# Minibinder designs against a DUF4440 domain-containing protein

The target is a DUF4440 domain-containing protein from a Flavobacteriaceae bacterium.

Target sequence: MLQSTVKQTHNMKNFIALTFIILLQACDSNTIDVEAIVIVNNEKWVNNYNSGNAKGIADLHTTDAVVIPPHADFVVGREAIQKMYEDEIEMGKGTLDLKTLEVLHQGQYAYETGLYDIQMTVDQELIQDNGKYIVVWEKQSDGKWLCKKDIWNTNLEQP

Starting binder: MDNDEEQELLAAKLFKEVSEEVDPSELSKEAADILLFFRYFLFKRPEEISEEGIDELRDEPVFSGLGFSEEDIDEALEIAKEVLRKL

Every structure and every change in binding described here was computed, not measured, so whether any of these designs really binds is unknown.

## Design 1: L66V

Residue 66 sits on the binder's helix 4. In the starting design, the first running best, L66 rested against I37 of the target. The mutation kept the side chain nonpolar but made it shorter.

The variant was predicted to bind far more weakly, and the starting design remained the running best. The model found no dependable placement for V66, so its new contacts cannot be read. One likely reason is that the shorter valine covered I37 less well than leucine did.

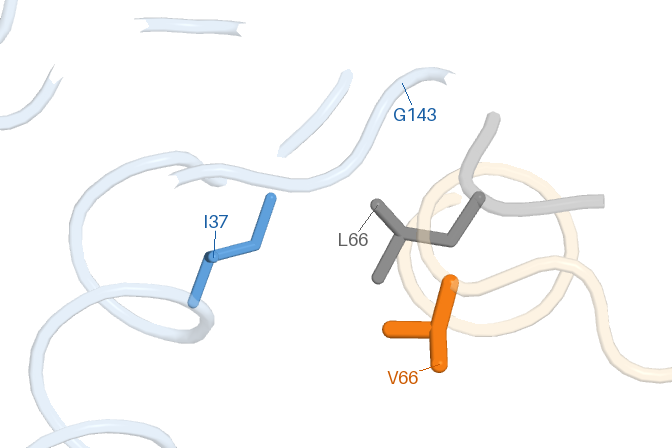
Close-up of L66V laid onto the earlier design's pose, with the old side chain in gray, the new one in orange and target residues I37 and G143 in blue. These views use one predicted model apiece and draw its polar contacts as dashes; a bond that most other predictions lack is treated as absent in the text.

## Design 2: G65A

G65, next to L66 on helix 4, made only marginal contact with target residue I32. Having no side chain, glycine had little to offer there. Alanine adds a single methyl group.

Predicted binding was far stronger, and G65A was carried forward in the new running best. A65 now sat firmly against I32. The added methyl probably supplied a small nonpolar contact that glycine could not, and since this was the only mutation, the gain belongs to it.

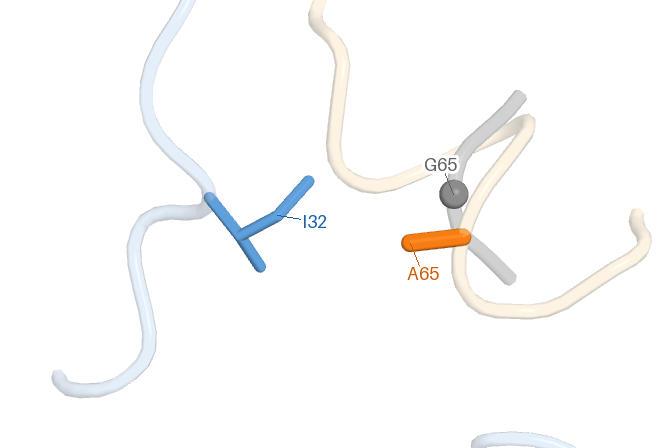
Close-up of G65A, with target residue I32.

## Design 3: E48D

E48 lies in a loop of the binder and had no steady contact with the target. Aspartate keeps the negative charge on a shorter side chain.

By the model, this variant was much less likely to bind, so E48 stayed. D48 had no steady target contact either, although the whole pose shifted. The contacts do not explain the size of the loss.

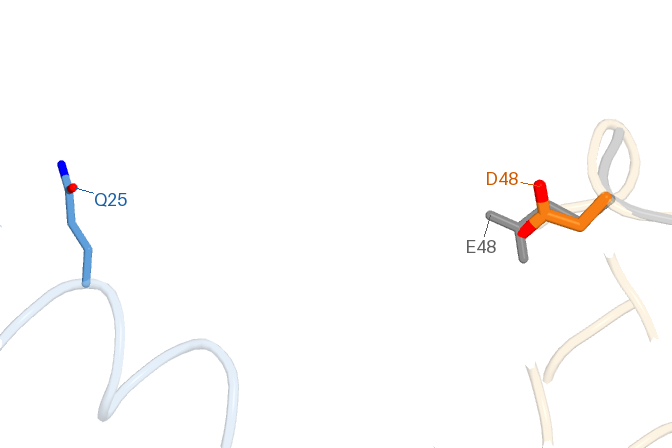
Close-up of E48D, with target residue Q25.

## Design 4: L36M + Y40D + A65S

Two of these residues are on the binder's helix 2. L36 lay against V40, E43 and K44 of the target, and Y40 against A36 and I39. On helix 4, A65 touched I32. The mutations put a different nonpolar side chain at 36, a negative charge at 40 and a small polar group at 65.

The combination heavily underperformed the running best in silico and was dropped. No trustworthy pose remained from which to read new contacts. Y40D may have hurt by placing a charge beside nonpolar A36 and I39, but the three mutations were not separated.

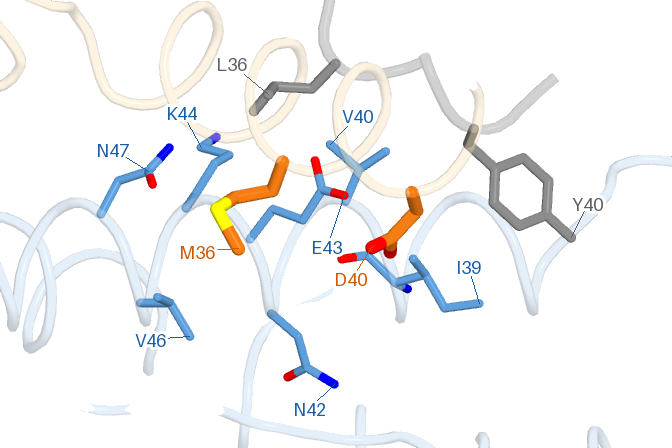
Close-up of L36M and Y40D laid onto the earlier design's pose, with target residues including I39, V40, E43 and K44.

## Design 5: L36A

Here position 36 was changed alone. L36 still spanned V40, E43 and K44 of the target, and alanine cut its side chain back to a methyl group.

The calculation strongly disfavored the change, and L36 was kept. The predicted complex lost its definite arrangement, leaving A36 of the binder without readable contacts. Alanine was probably too small to replace the nonpolar surface that leucine had offered.

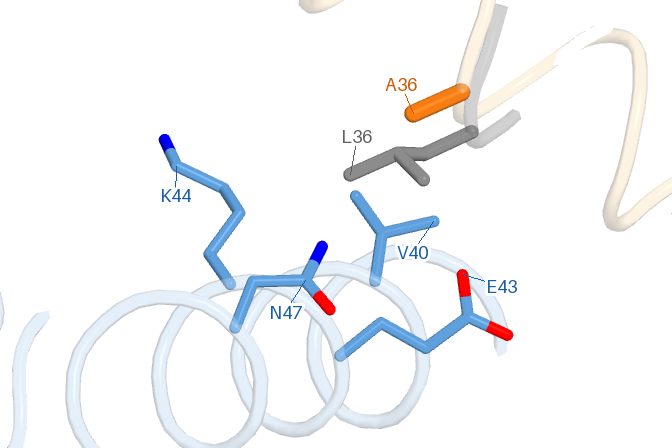
Close-up of L36A laid onto the earlier design's pose, with target residues V40, E43, K44 and N47.

## Design 6: F37V

F37, also on helix 2, contacted A36, I37 and V40, a nonpolar patch of the target. Valine is nonpolar too, but it is smaller and has no aromatic ring.

Predicted binding was far weaker, and the running best did not change. The model could not place V37 reliably against the target. The loss of the ring's broad nonpolar surface is a plausible cause.

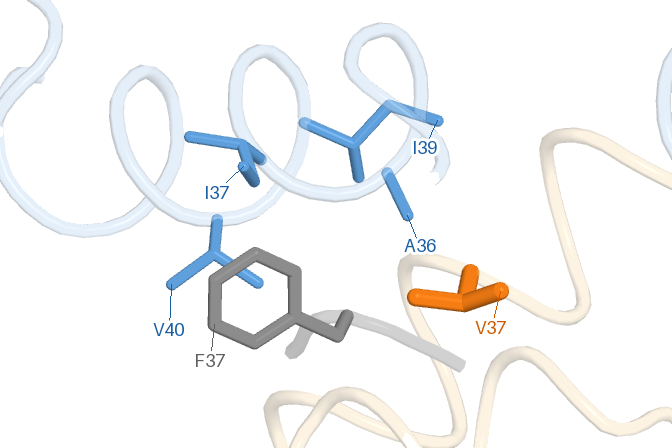
Close-up of F37V, with target residues A36, I37, I39 and V40.

## Design 7: P61G + V62A + A65H

All three residues are on helix 4. P61 touched S29 and N30 of the target, V62 touched I37, and A65 touched I32. The first two mutations removed side-chain bulk, while the third replaced a methyl group with a larger, polar ring.

This design was predicted to bind much more weakly than the running best and was not carried forward. It had no reliable interface to examine. Less nonpolar contact at 62 and a poor fit for histidine at 65 could both have contributed, and the bundle cannot say which mattered.

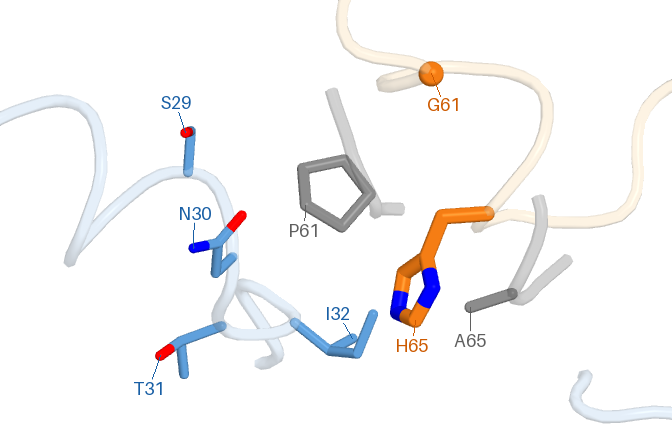
Close-up of P61G and A65H laid onto the earlier design's pose, with target residues S29, N30, T31 and I32.

## Design 8: L36Y + Y40L + E48S

This set placed an aromatic residue at 36, where L36 had met V40, E43 and K44, and removed one at 40, where Y40 had met A36 and I39. It also changed loop residue E48, which had no steady target contact, to serine.

In silico, the design fell far short of the running best, which stood unchanged. Its pose was too uncertain to show what Y36 or L40 touched. The larger tyrosine may not have fitted where leucine had been, though that remains a guess within a triple change.

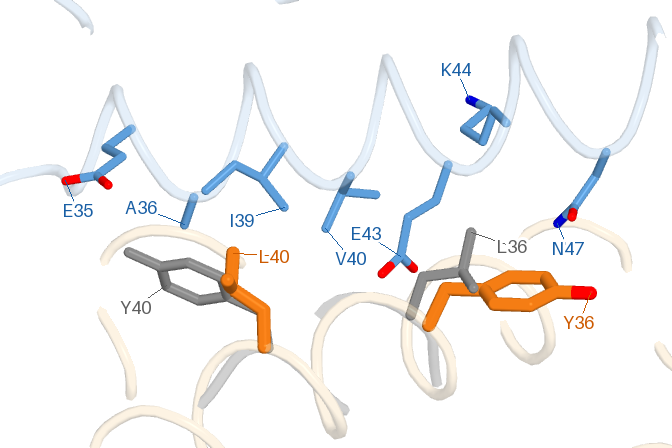
Close-up of L36Y and Y40L laid onto the earlier design's pose, with target residues including A36, I39, V40, E43 and K44.

## Design 9: D33N + F41W + L66T

On helix 2, the binder's D33 formed a salt bridge with the target's K44, and F41 rested on the target's A36. On helix 4, L66 met I37. Asparagine is neutral, tryptophan is larger than phenylalanine, and threonine is shorter and more polar than leucine.

By the model, binding became far less likely, and none of the three was kept. No dependable contacts could be assigned. Asparagine cannot maintain a salt bridge, which may be part of the loss, but the mutations were tested only together.

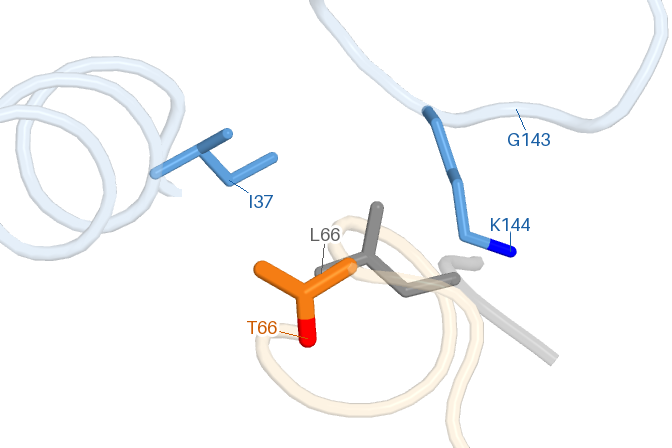
Close-up of L66T laid onto the earlier design's pose, with target residues I37, G143 and K144.

## Design 10: F41L + P61D + L66H

F41 again faced the target's A36, P61 touched S29 and N30, and L66 met I37. The mutations removed a ring at 41, added a negative charge at 61 and put a polar ring at 66.

The calculation disfavored this combination by a wide margin, so the running best held. The predicted interface was not well enough defined to compare. Histidine's polarity may have suited nonpolar I37 poorly, but the effects of the three changes cannot be divided.

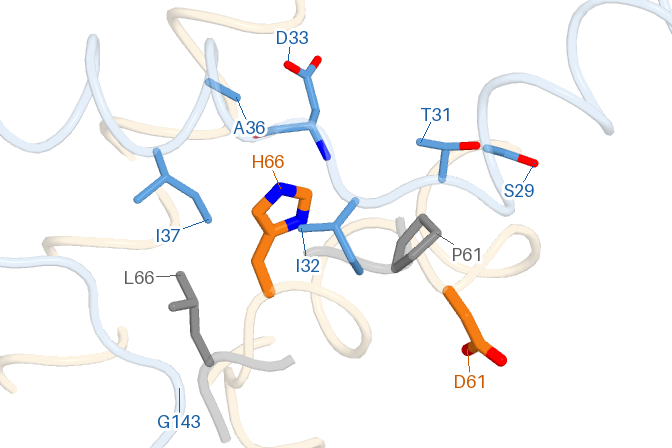
Close-up of P61D and L66H laid onto the earlier design's pose, with target residues including S29, I32, A36 and I37.

## Design 11: F37Y + L66Q + E78K

F37 lay across A36, I37 and V40 of the target, and L66 touched I37. E78, on helix 5, had no steady target contact. Tyrosine keeps the aromatic ring and adds a hydroxyl, glutamine is polar but still long, and lysine reverses the charge at 78.

This design outperformed the running best in silico, and all three mutations were carried forward. Y37 and Q66 kept the contacts of the residues they replaced, K78 still had none, and V62 gained contact with the target's D33. Retaining the ring at 37 and the length at 66 may have preserved the nonpolar contacts, but the gain belongs to the set.

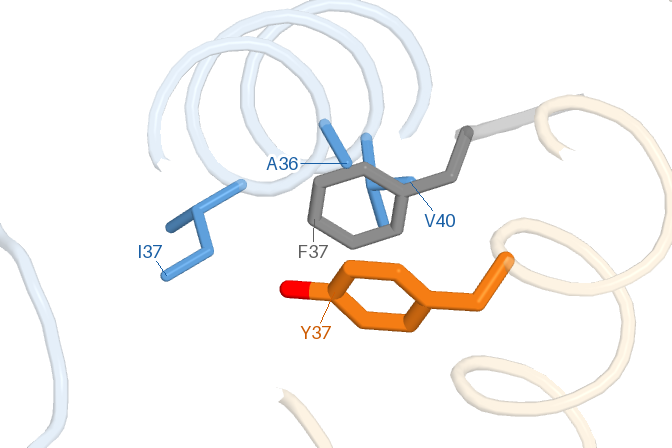
Close-up of F37Y, with target residues A36, I37 and V40.

## Design 12: F43I + A65G + Q66Y

F43, on helix 2, had no steady target contact. A65 touched I32 and Q66 touched I37. This set restored glycine at 65 and placed a large aromatic residue beside it.

Predicted binding was far weaker, and the set was discarded. Yet Y66 reached I37, G143 and K144 and hydrogen-bonded to the backbone of W145. Y40 gained a hydrogen bond to the target's D33, and P61 gained contact with I32. Meanwhile G65 made only slight contact with I32 and D142, V62 lost D33, and the pose shifted. Losing alanine's methyl probably contributed, in keeping with G65A on its own, but the extra contacts did not rescue the design.

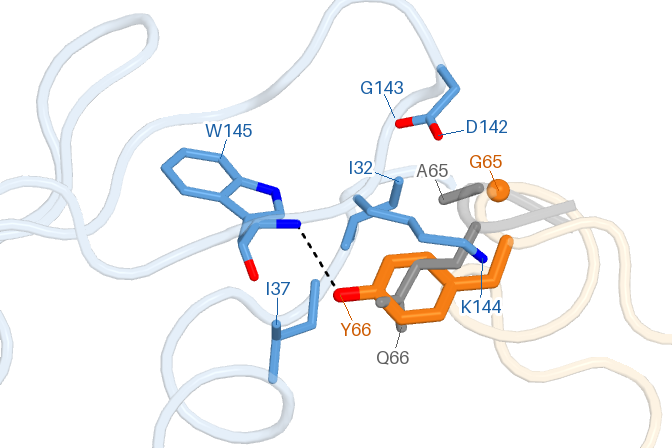
Close-up of A65G and Q66Y, with target residues including I32, I37, G143, K144 and W145.

## Design 13: E30D

E30 is on helix 2 and had no steady contact with the target. Aspartate preserved its charge on a shorter side chain.

Predicted binding was essentially level with the running best, and the mutation was not adopted. D30 also lacked steady contact. Elsewhere, the binder's K44 lost its salt bridge with the target's D33, and V62 lost its contact with that same residue. Those two contacts may therefore add little to the prediction.

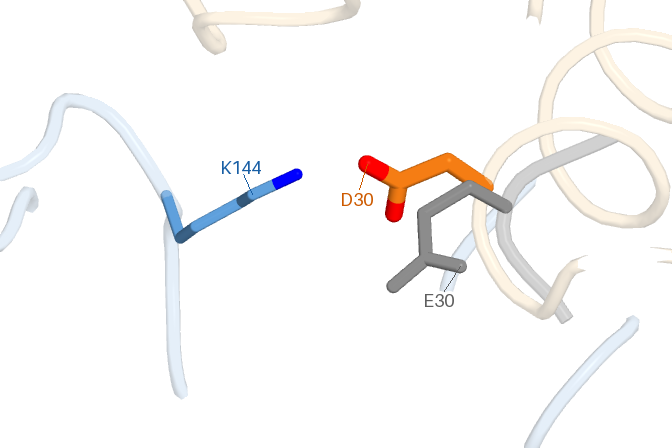
Close-up of E30D, with target residue K144.

## Design 14: L36M + F41G + F43M

L36 contacted V40, E43 and K44 of the target, F41 contacted A36, and F43 had no steady contact. Methionine at 36 and 43 stayed nonpolar, while glycine at 41 removed the side chain entirely.

The design was predicted to bind much more weakly, leaving the running best in place. No reliable pose survived for comparison. F41G probably cost the nonpolar contact with A36, though its share of the loss is unknown.

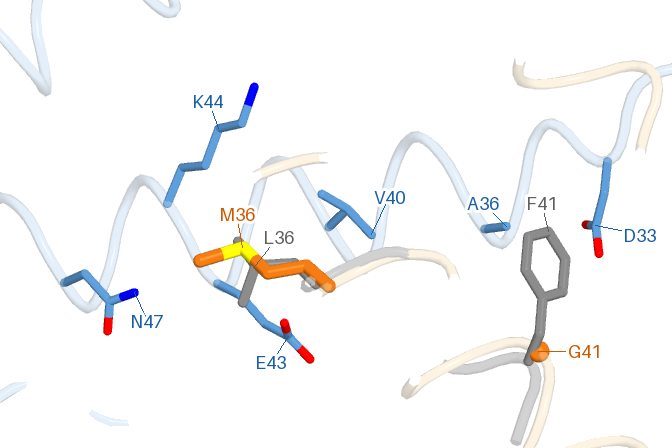
Close-up of L36M and F41G, with target residues including A36, V40, E43 and K44.

## Design 15: Y37A + K44E + V62L

Y37 covered A36, I37 and V40 of the target. The binder's K44, on helix 2, formed a salt bridge with the target's D33, and V62 touched D33 and I37. The set removed a ring, reversed a charge and enlarged a nonpolar side chain.

The model rated this design far less likely to bind, and nothing was carried forward. Its contacts could not be assigned with confidence. E44 would have brought a negative charge towards negative D33, a possible penalty, but the loss cannot be pinned to one mutation.

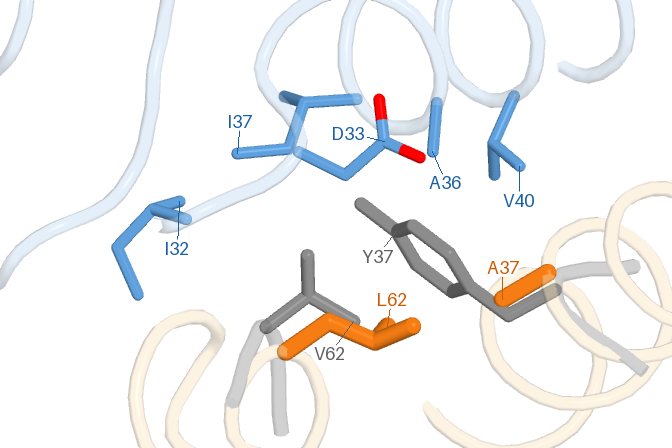
Close-up of Y37A and V62L laid onto the earlier design's pose, with target residues including I32, D33, A36, I37 and V40.

## Design 16: R39K + E48L + A80V

R39, on helix 2, had formed a salt bridge with the target's E43 in the starting design but had no steady target contact in the running best. Neither E48 in the loop nor A80 on helix 5 had one. The mutations kept a positive charge at 39 and put nonpolar side chains at 48 and 80.

Predicted binding was stronger, and all three mutations were carried forward. K39 contacted E43 and formed a salt bridge with it, and Q66 gained a hydrogen bond to the backbone of G143. V62 lost D33, while L48 and V80 still had no steady contact. The opposite charges of K39 and E43 offer a likely partial reason, but the three changes were not isolated.

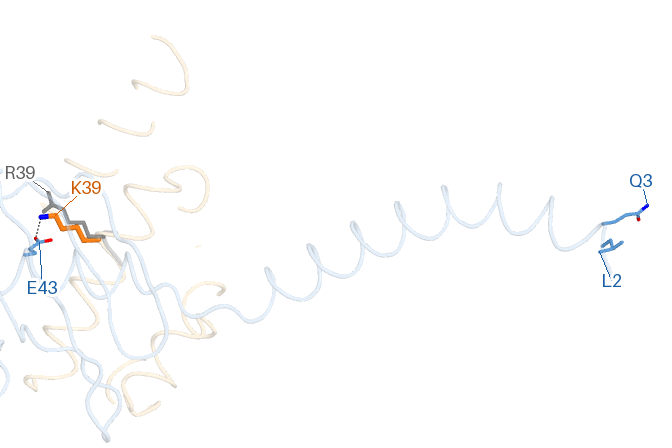
Close-up of R39K, with target residues L2, Q3 and E43.

## The overall best

The best design was the one that added R39K + E48L + A80V. It also carried G65A and F37Y + L66Q + E78K, and it was predicted to bind far more strongly than the starting design.

Final binder: MDNDEEQELLAAKLFKEVSEEVDPSELSKEAADILLYFKYFLFKRPELISEEGIDELRDEPVFSAQGFSEEDIDEALKIVKEVLRKL

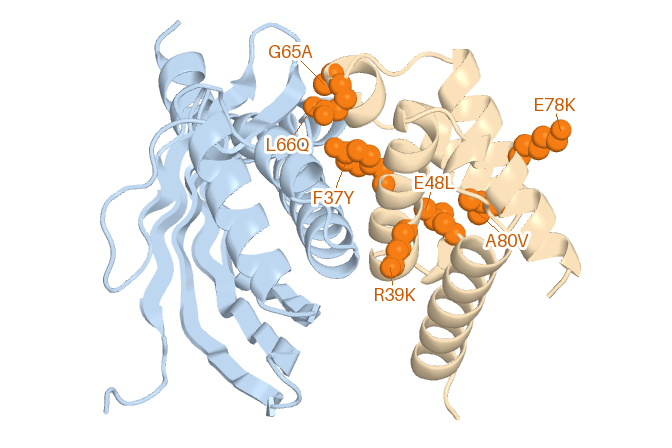
The whole final complex, with the target in pale blue, the binder in pale orange and the side chains that differ from the start shown as orange spheres.

## What this target wants from a binder

The predictions favor a nonpolar core on helix 2, flanked by charge pairs and supported by helix 4. At 36, leucine suits V40 and the neighboring E43 and K44. Alanine alone brought a large loss, and methionine and tyrosine appeared only in losing sets. At 37, an aromatic ring is favored over A36, I37 and V40: phenylalanine and tyrosine both held those contacts, whereas valine alone did not.

On helix 4, position 65 favors alanine against I32, with clear evidence over glycine. Serine and histidine were tried there only in losing sets. Position 66 seems to need a side chain long enough to reach I37. Leucine and glutamine both served, valine alone failed, and threonine, histidine and tyrosine failed in company.

For charge, lysine at 39 pairs well with E43, and the binder's D33 pairs with the target's K44. The binder's K44 can pair with the target's D33, but that bridge vanished once without a clear penalty. Y40, F41, P61 and V62 also line the interface. Their replacements lost only within sets, so keeping them is cautious rather than proven.

The main things to avoid are trimming the nonpolar side chains at 36 and 37 and returning glycine to 65. Position 48 deserves care as well: aspartate alone was strongly disfavored and leucine arrived in a winning set, yet neither touched the target steadily. Finally, more contacts did not always mean stronger predicted binding, as the set with Q66Y showed.